An aspartate projects from a helix of ribonuclease P protein component 4 from Euryarchaeota, beside loops that carry cysteines and serines. This patch is the site for a nanobody of 124 residues, whose binding loops are CDR1, CDR2 and CDR3.

Target sequence: MAKQRIERLFELAEQEFREHPERSDIYIHLARRIGMRHNVRIPRELKRRMCRHCYSYLVPGGNARVRLRGEYVAVTCLSCKKLMRYPYGQKKAI

Starting nanobody: QVQLQESGGGLVQAGGSLKLSCTASGLTLLIQIMGWFRQIARKKREFVASIYSFSGRTNYLDSVKGRFIISRDDAKNTLYLQMNSLKPEDTAVYYCAAIRHGGSYDDPEKYAYWGQGTQVTVSS

Structure prediction before any mutation:
């Protein structure tokens, strides 16, 4: 139940971003609180859709700049200006 | 709507300390960033410090880094600015401000809500 609610909140964050971007951040905050309260890990692919530094919901081309570099994806949060690097094609990933 | 009210300004000698407060009321749950700006007469408002509501991440103007500490009490909807080792150059009107969403932490044009300001005067 908690995992399904977390996934639903990320779906809502994506749907609402264009018209009501402040709601997207609230949905992410709620998803994080649900995960913490119930000891449920947010899936890695969803976790990468938020800034690790300021916790803004990130949309490429909107508030995030994404560049593909060799073996990693570089994501810049345009709100807090921090860069996040996510390994691409890392063999230890399932 | 969000209303912001600053307090804690005053006159202090160089090397002294002040703690500014900013009480927020209204629809405060939707604020992404709160910050402090300062304005010396007839100049542009200068970014001083910011804090993100959800992450707690802070940013500072380089010239105040290490001397000023921004913090927030979520239960009281109150933002603080602890100002230590004050210099005459810190003399200004200090404004509390908030971003609901959008832009970057240091751009005053992206802040939708502003307090009325509190005067800080640092004498030599």
């Amino acid at each position: 139940m908690a995992k399904q609610r977390i996934e639903r909140l990320f779906e809502l964050a994506e749907q609402e971003f264009r018209e009501h971007p402040e709601r997207s951040d609230i949905y992410i905050h709620l998803a994080r609180r649900i995960g913490m309260r119930h000891n449920v890990r947010i899936p890695r692919e969803l976790k990468r859709r938020m800034c690790r530094h300021c916790y803004s919901y990130l949309v490429p081309g909107g508030n995030a700049r994404v560049r593909l570099r060799g073996e990693y994806v570089a994501v810049t949060c345009l709100s807090c200006k921090k860069l996040m690097r996510y390994p691409y094609g890392q063999k230890k990933a399932i | 709507q969000v209303q912001l009210q600053e307090s804690g300004g005053g006159l202090v000698q160089a090397g002294g300390s002040l703690k500014l407060s900013c009480t927020a009321s209204g629809l405060t749950l939707l604020i992404q960033i709160m910050g402090w700006f300062r304005q010396i007469a007839r100049k542009k408002r200068e970014f001083v410090a910011s804090i993100y509501s959800f992450s707690g991440r802070t940013n500072y103007l380089d010239s105040v880094k290490g001397r000023f500490i921004i913090s927030r009490d979520d239960a009281k909807n109150t933002l603080y600015l602890q100002m230590n080792s004050l210099k005459p150059e810190d003399t200004a009107v200090y404004y509390c401000a908030a971003i609901r969403h959008g832009g970057s932490y240091d751009d005053p044009e992206k802040y939708a809500y502003w307090g009325q300001g509190t005067q800080v005067t640092v004498s030599s």

All structures and binding effects here are model predictions, and experiments could disagree with them. Numbering is sequential along each chain and follows no antibody scheme. Each trial makes substitutions in the baseline, the best nanobody so far, and is compared with it. Residues belong to the nanobody unless marked as the target's.

Q: In CDR2, Tyr52 lies against target Cys54 and Cys80 and hydrogen bonds to target Ser79 and Cys80. In CDR3, Asp106 forms a salt bridge with target Lys81. What do Tyr52Phe and Asp106Tyr do together?

A: Predicted affinity is far lower, and the model finds no reliable binding position. Losing the hydroxyl, the charge or both may be responsible.

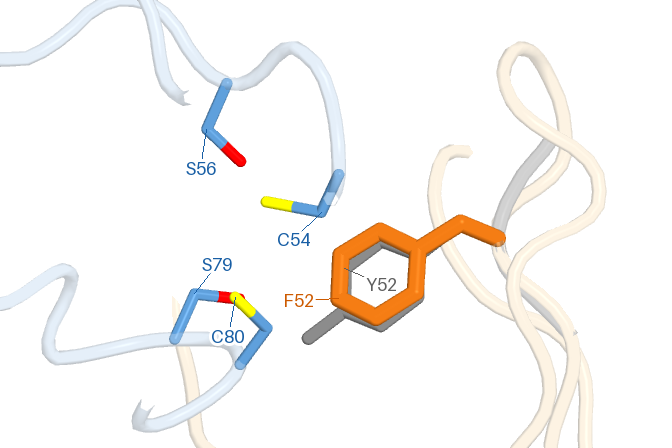
Tyr52Phe near target Cys54, Ser79 and Cys80, with the old side chain gray, the new one orange and target residues blue. The close-ups each come from a single predicted structure, whose polar contacts are dashed; only those that persist from model to model count as bonds in the text.

Q: In CDR3, Arg100 touches target Glu22, while Tyr105 rests on target Cys80 and Lys81. How does Arg100Ser with Tyr105Trp compare?

A: This is expected to be a much weaker binder, with no dependable placement. Serine may fall short of the glutamate, or tryptophan may be too bulky.

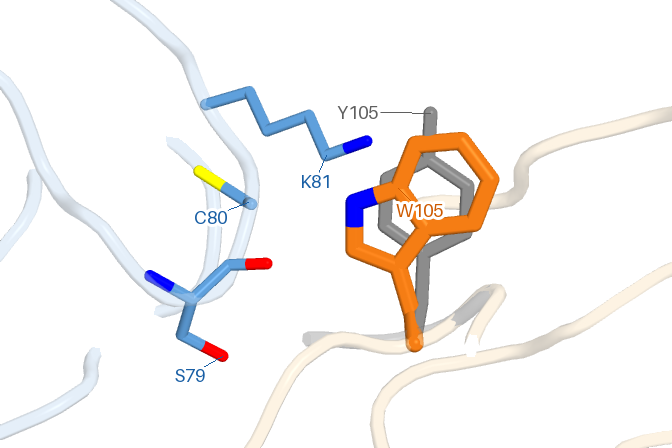
Tyr105Trp near target Ser79, Cys80 and Lys81.

Q: In CDR2, Phe54 leans on target Asp25 and His29, and Ser55 on target Cys54 and Tyr55. What follows from Phe54His and Ser55Asn?

A: The modelled interface deteriorates sharply and its geometry becomes uncertain. A smaller, polar ring and a larger neighbor could each disturb the fit.

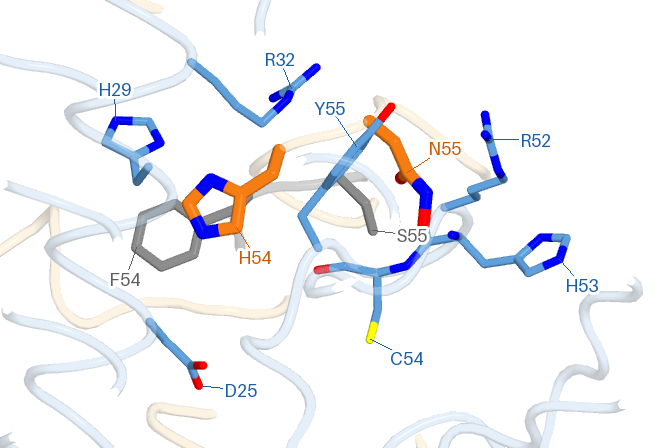
Phe54His and Ser55Asn near target Asp25, His29, Cys54 and Tyr55.

Q: Arg57 in CDR2 contacts target His53 and the similarly charged target Lys82. Ala112 in CDR3 has no lasting contact. What about Arg57Gly with Ala112Asp?

A: By the model, the variant is far less likely to bind and has no clear position. Any relief from charge repulsion may be outweighed by glycine loosening CDR2 or aspartate unsettling CDR3.

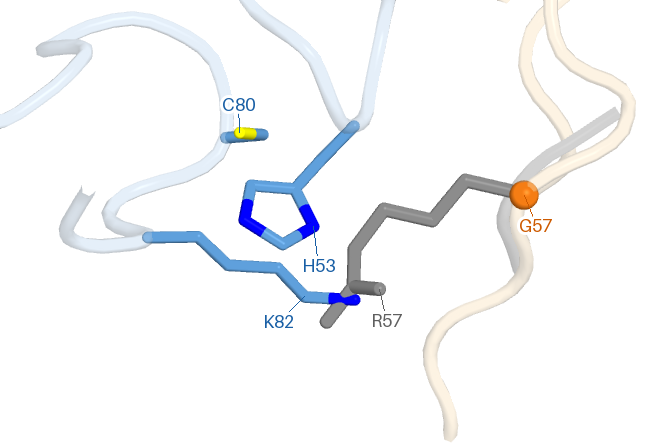
Arg57Gly near target His53 and Lys82.

Q: Ser104 in CDR3 hydrogen bonds to the backbone of target Ser79, and Tyr105 covers target Cys80 and Lys81. How does Ser104Thr with Tyr105Trp fare?

A: The pair is computed to be strongly unfavorable, yielding no trustworthy complex. Both add bulk, so crowding is plausible. Tryptophan has now appeared in two poor variants, though never alone.

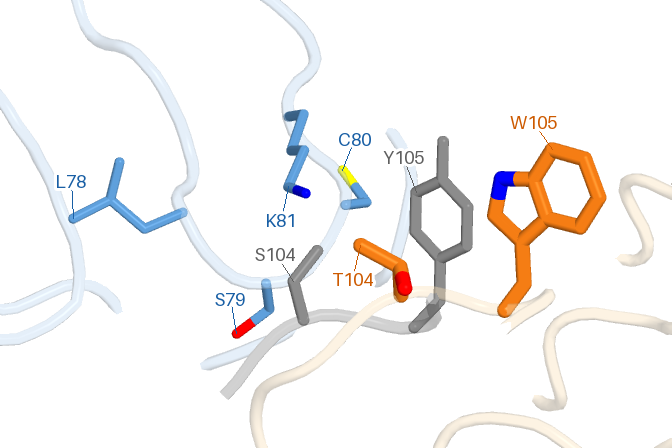
Ser104Thr and Tyr105Trp near target Ser79, Cys80 and Lys81.

Q: What does Phe54Leu do by itself, replacing the ring that meets target Asp25 and His29?

A: Predicted affinity is much lower, and the nanobody cannot be placed with confidence. Leucine is also hydrophobic, so the broad, flat shape of the ring probably matters against this helix.

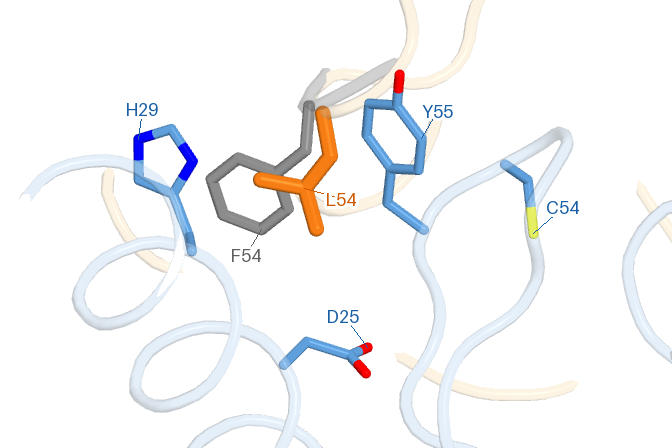
Phe54Leu near target Asp25 and His29.

Q: Arg100 sits against target Glu22. What is the effect of Arg100Lys?

A: The modelled interface improves, and Lys100 enters the baseline. Lysine still touches the glutamate. Ser55 gains a hydrogen bond to the backbone of target Cys54, while His101 in CDR3 loses one to target Asp25. A slimmer side chain of the same charge may let the loops settle differently, but the contacts offer no clear explanation.

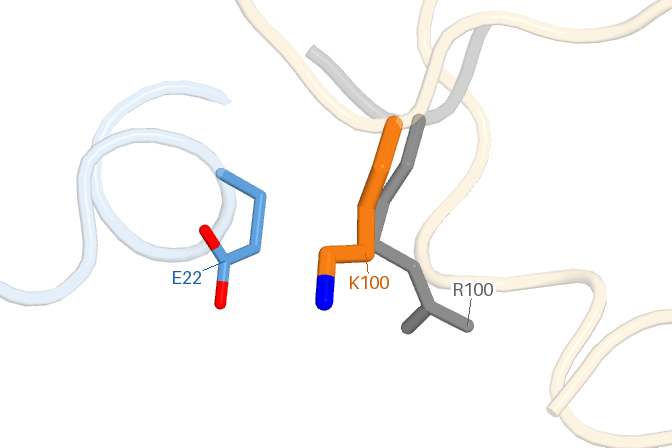
Arg100Lys near target Glu22.

Q: Leu29 in CDR1 grazes target Ile26. Ser55 fits against target Cys54 and Tyr55, bonding to the cysteine's backbone. What comes of Leu29Val and Ser55Ile?

A: A much weaker binder is expected, with no settled position. Isoleucine is bulkier than serine and has no hydroxyl to offer the backbone, which makes it a suspect, although valine may contribute.

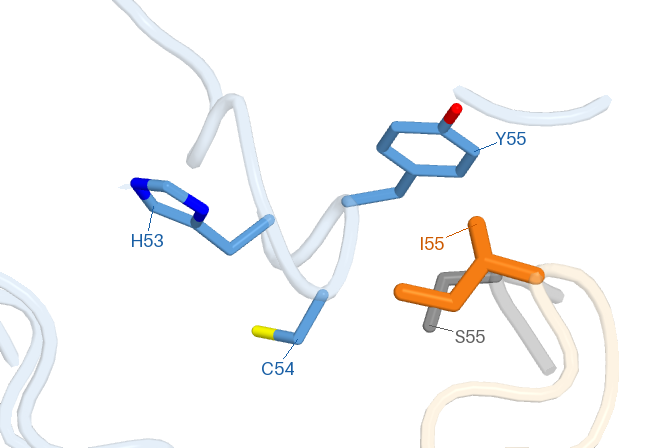
Ser55Ile near target His53, Cys54 and Tyr55.

Q: Phe54 now contacts target Asp25, Ile26 and His29, and Asp106 still pairs with target Lys81. How do Phe54Leu and Asp106Ile perform?

A: Binding is far less likely, by the model, and no convincing complex emerges. Phe54Leu alone did similar harm, so the cost of removing the salt bridge remains unknown.

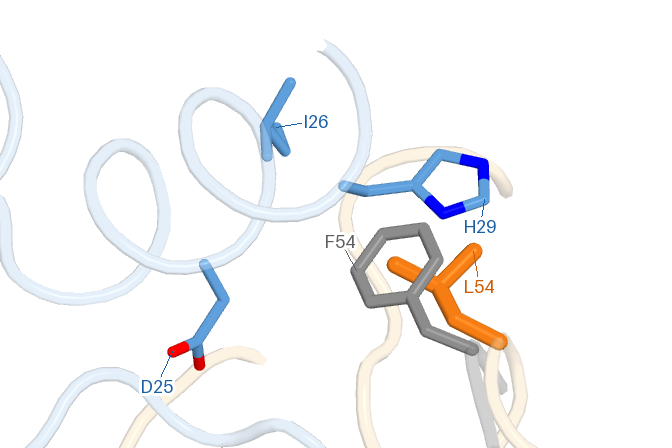
Phe54Leu near target Asp25, Ile26 and His29.

Q: Leu29 skims target Ile26. Tyr105 lies on target Cys80 and Lys81 and shares a backbone hydrogen bond with target Ser79. What happens with Leu29Phe and Tyr105Arg?

A: The model rates them highly unfavorable and leaves the placement unresolved. Arginine would bring positive charge close to the target's lysine, and phenylalanine might crowd CDR1.

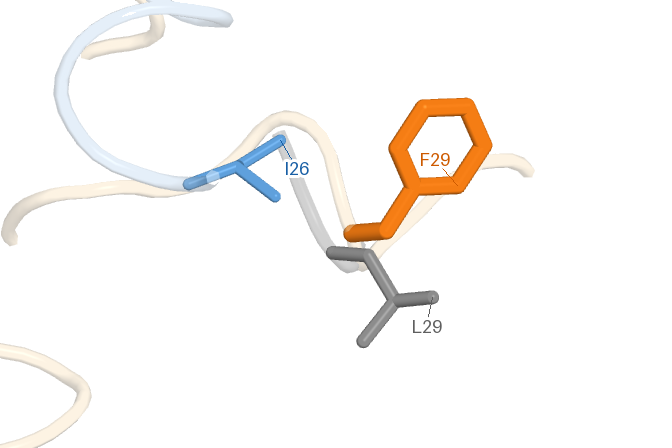
Leu29Phe near target Ile26.

Q: Ile33 in CDR1 lightly touches target Ser79, and Gly103 in CDR3 brushes target Leu78 and Ser79. What do Ile33Leu and Gly103Arg bring?

A: The modelled interface deteriorates severely, leaving no reliable arrangement. Such faint contacts explain little, though arginine may lack room where glycine fits.

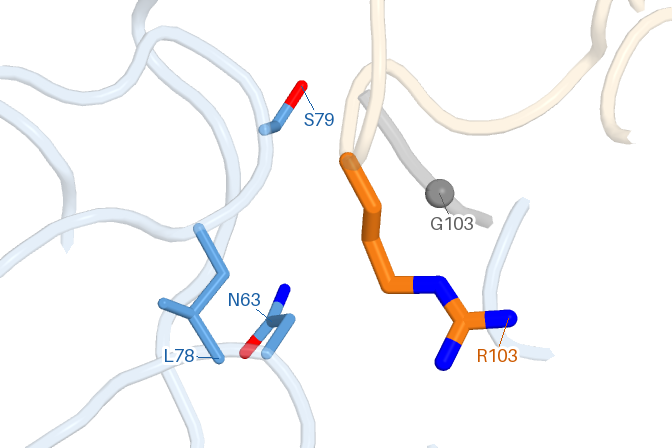
Gly103Arg near target Leu78 and Ser79.

Q: Gln32 in CDR1 hydrogen bonds to target Asp25 and Ser56. How does Gln32Glu compare?

A: Predicted affinity is far lower, and no position is well supported. Glutamate has nearly the same shape, but it cannot donate the amide's hydrogen bonds and probably repels the aspartate.

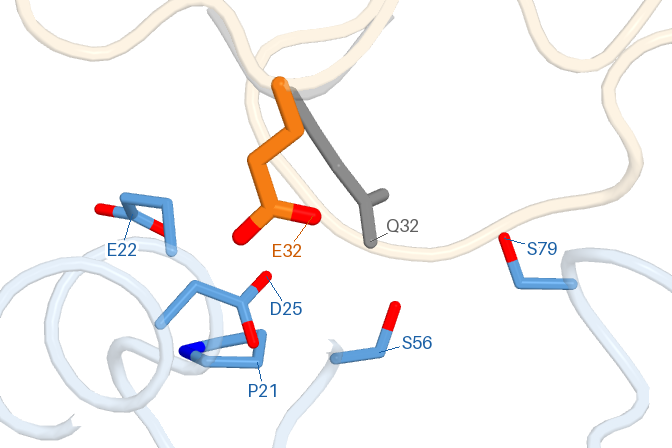
Gln32Glu near target Asp25 and Ser56.

Q: Leu29 sits at the edge of target Ile26, while Phe54 spans target Asp25, Ile26 and His29. What results from Leu29Ile with Phe54Leu?

A: The variant is expected to be a far weaker binder, without a definite placement. The missing ring could account for this, so little is learned about Ile29.

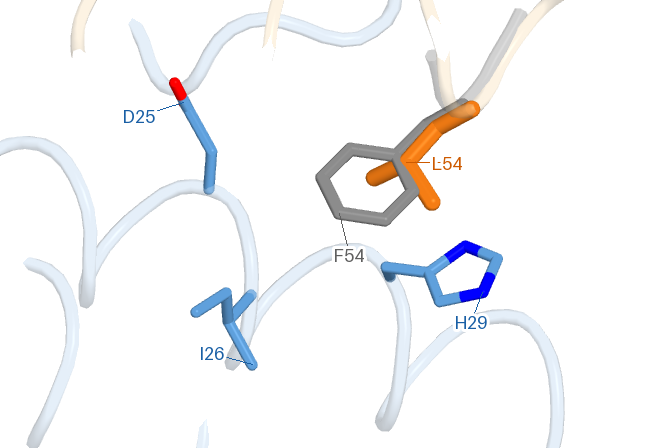
Phe54Leu near target Asp25, Ile26 and His29.

Q: Leu30 in CDR1 touches target Glu22. Arg57 lies against target His53 and Lys82. What do Leu30Tyr and Arg57Ser do?

A: By the model, this variant is more likely to bind, and both substitutions join the baseline. Tyr30 reaches target Ile26 as well as Glu22. Ser57 and Ser55 each form a hydrogen bond to the backbone of target His53, and the like-charge pairing with target Lys82 disappears. Wider packing, new bonds and reduced repulsion may all help, but the trial cannot divide the credit.

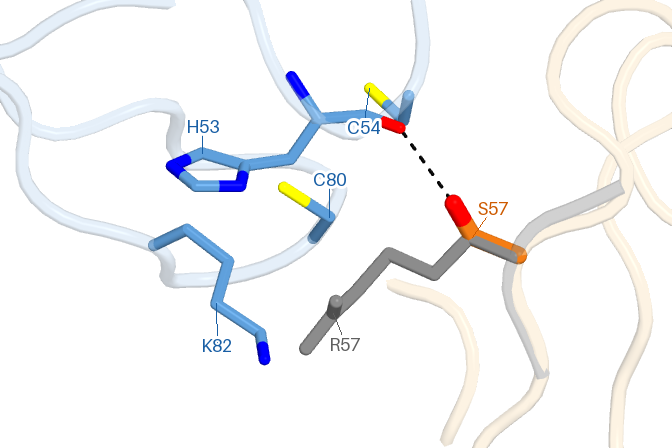
Arg57Ser near target His53 and Lys82.

Q: Leu29 now rests on target Ile26, and Phe54 on target Asp25, Ile26, His29 and Tyr55. How do Leu29Thr and Phe54Tyr fare?

A: Predicted affinity is higher, and both are carried forward. Thr29 makes no lasting contact, while Tyr54 keeps the ring's partners. Tyr30 now also lies against target Asp25 and hydrogen bonds to it. Tyrosine preserves the flat surface that leucine lacks, and threonine may let CDR1 shift, though neither is tested alone.

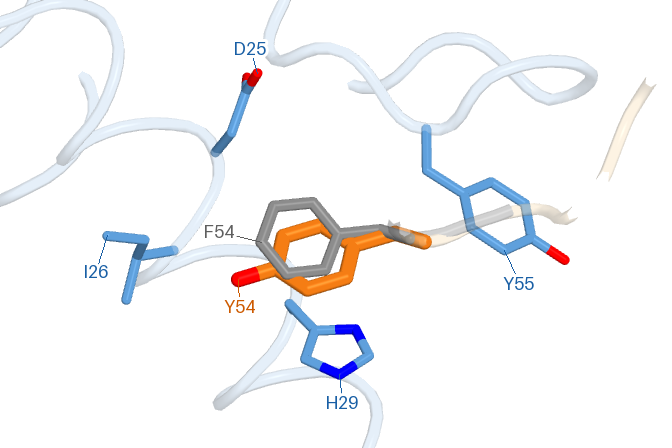
Phe54Tyr near target Asp25, Ile26, His29 and Tyr55.

Q: Tyr30 covers target Glu22, Asp25 and Ile26, with a hydrogen bond to the aspartate. What is the effect of Tyr30Arg?

A: The substitution is computed to be unfavorable, so Tyr30 stays. Arginine loses those contacts and ends up near target Arg23. Despite the acidic residues nearby, it appears to trade good packing for charge repulsion.

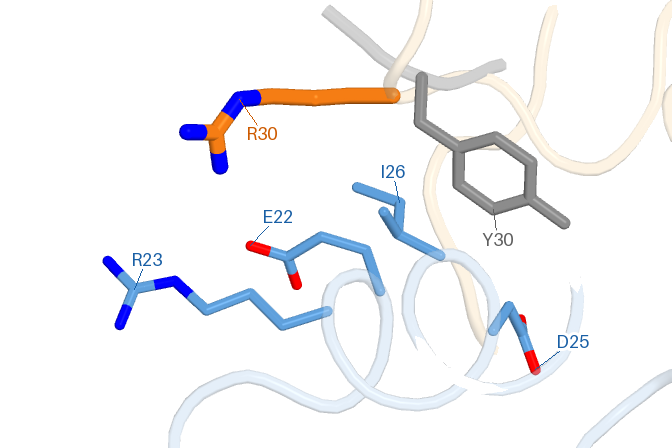
Tyr30Arg near target Glu22, Arg23, Asp25 and Ile26.

Q: Gln32 bonds to target Asp25 and Ser56, while Lys100 by now has no persistent contact. What follows from Gln32Arg and Lys100Pro?

A: The modelled interface deteriorates greatly, and the baseline stands. Arg32 forms a salt bridge with target Asp25 and hydrogen bonds to target Ser56 and Ser79. The backbone of Gly103 also bonds to that Ser79, and Pro100 has no steady partner. However, Tyr30 and Tyr54 both lose contact with the aspartate. Arginine may displace them, or proline may distort CDR3.

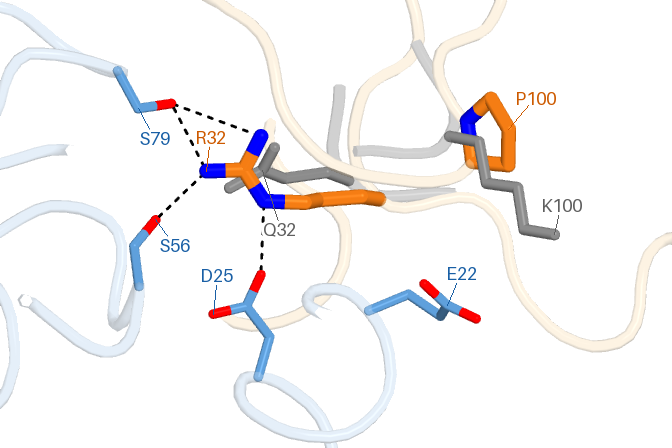
Gln32Arg and Lys100Pro near target Glu22, Asp25, Ser56 and Ser79.

The best design overall carries Leu29Thr, Leu30Tyr, Phe54Tyr, Arg57Ser and Arg100Lys. It is expected to be a much stronger binder than the starting nanobody, and its interface is modelled with confidence.

Final nanobody: QVQLQESGGGLVQAGGSLKLSCTASGLTTYIQIMGWFRQIARKKREFVASIYSYSGSTNYLDSVKGRFIISRDDAKNTLYLQMNSLKPEDTAVYYCAAIKHGGSYDDPEKYAYWGQGTQVTVSS

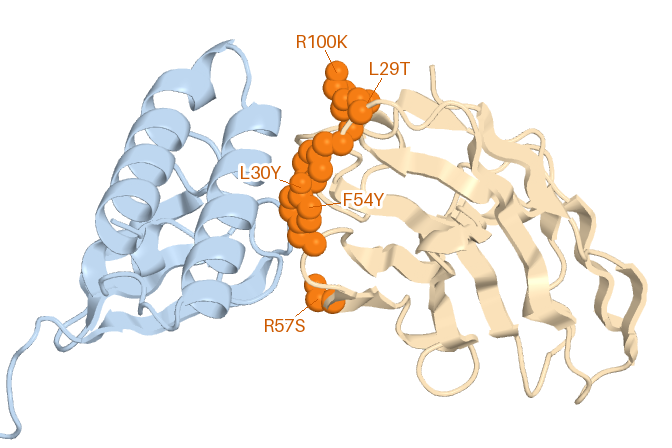
The final complex, with the target pale blue, the nanobody pale orange and side chains that differ from the start as orange spheres.

On the target's helix, the predictions favor aromatic rings and hydrogen bond donors around Asp25. Tyr30 and Tyr54 supply the flat surfaces, while Tyr30, Gln32 and His101 bond to the aspartate in the final design. Lysine is preferred to arginine at position 100, though it keeps no steady contact.

Along the target's loops, the predictions favor small polar side chains that can reach the backbone, with serine at nanobody positions 55, 57 and 104. Tyr52 and Tyr105 cover target Cys80, and Asp106 pairs with target Lys81. Support for these residues comes from contacts and paired substitutions, so their individual value is less certain.

The clearest choices to avoid, by the model, are leucine at position 54, glutamate at 32 and arginine at 30. Paired trials also suggest caution with extra bulk at 55 and 103 to 105, with positive charge near target Lys81 and Lys82, and with any salt bridge to target Asp25 that comes at the expense of the rings around it.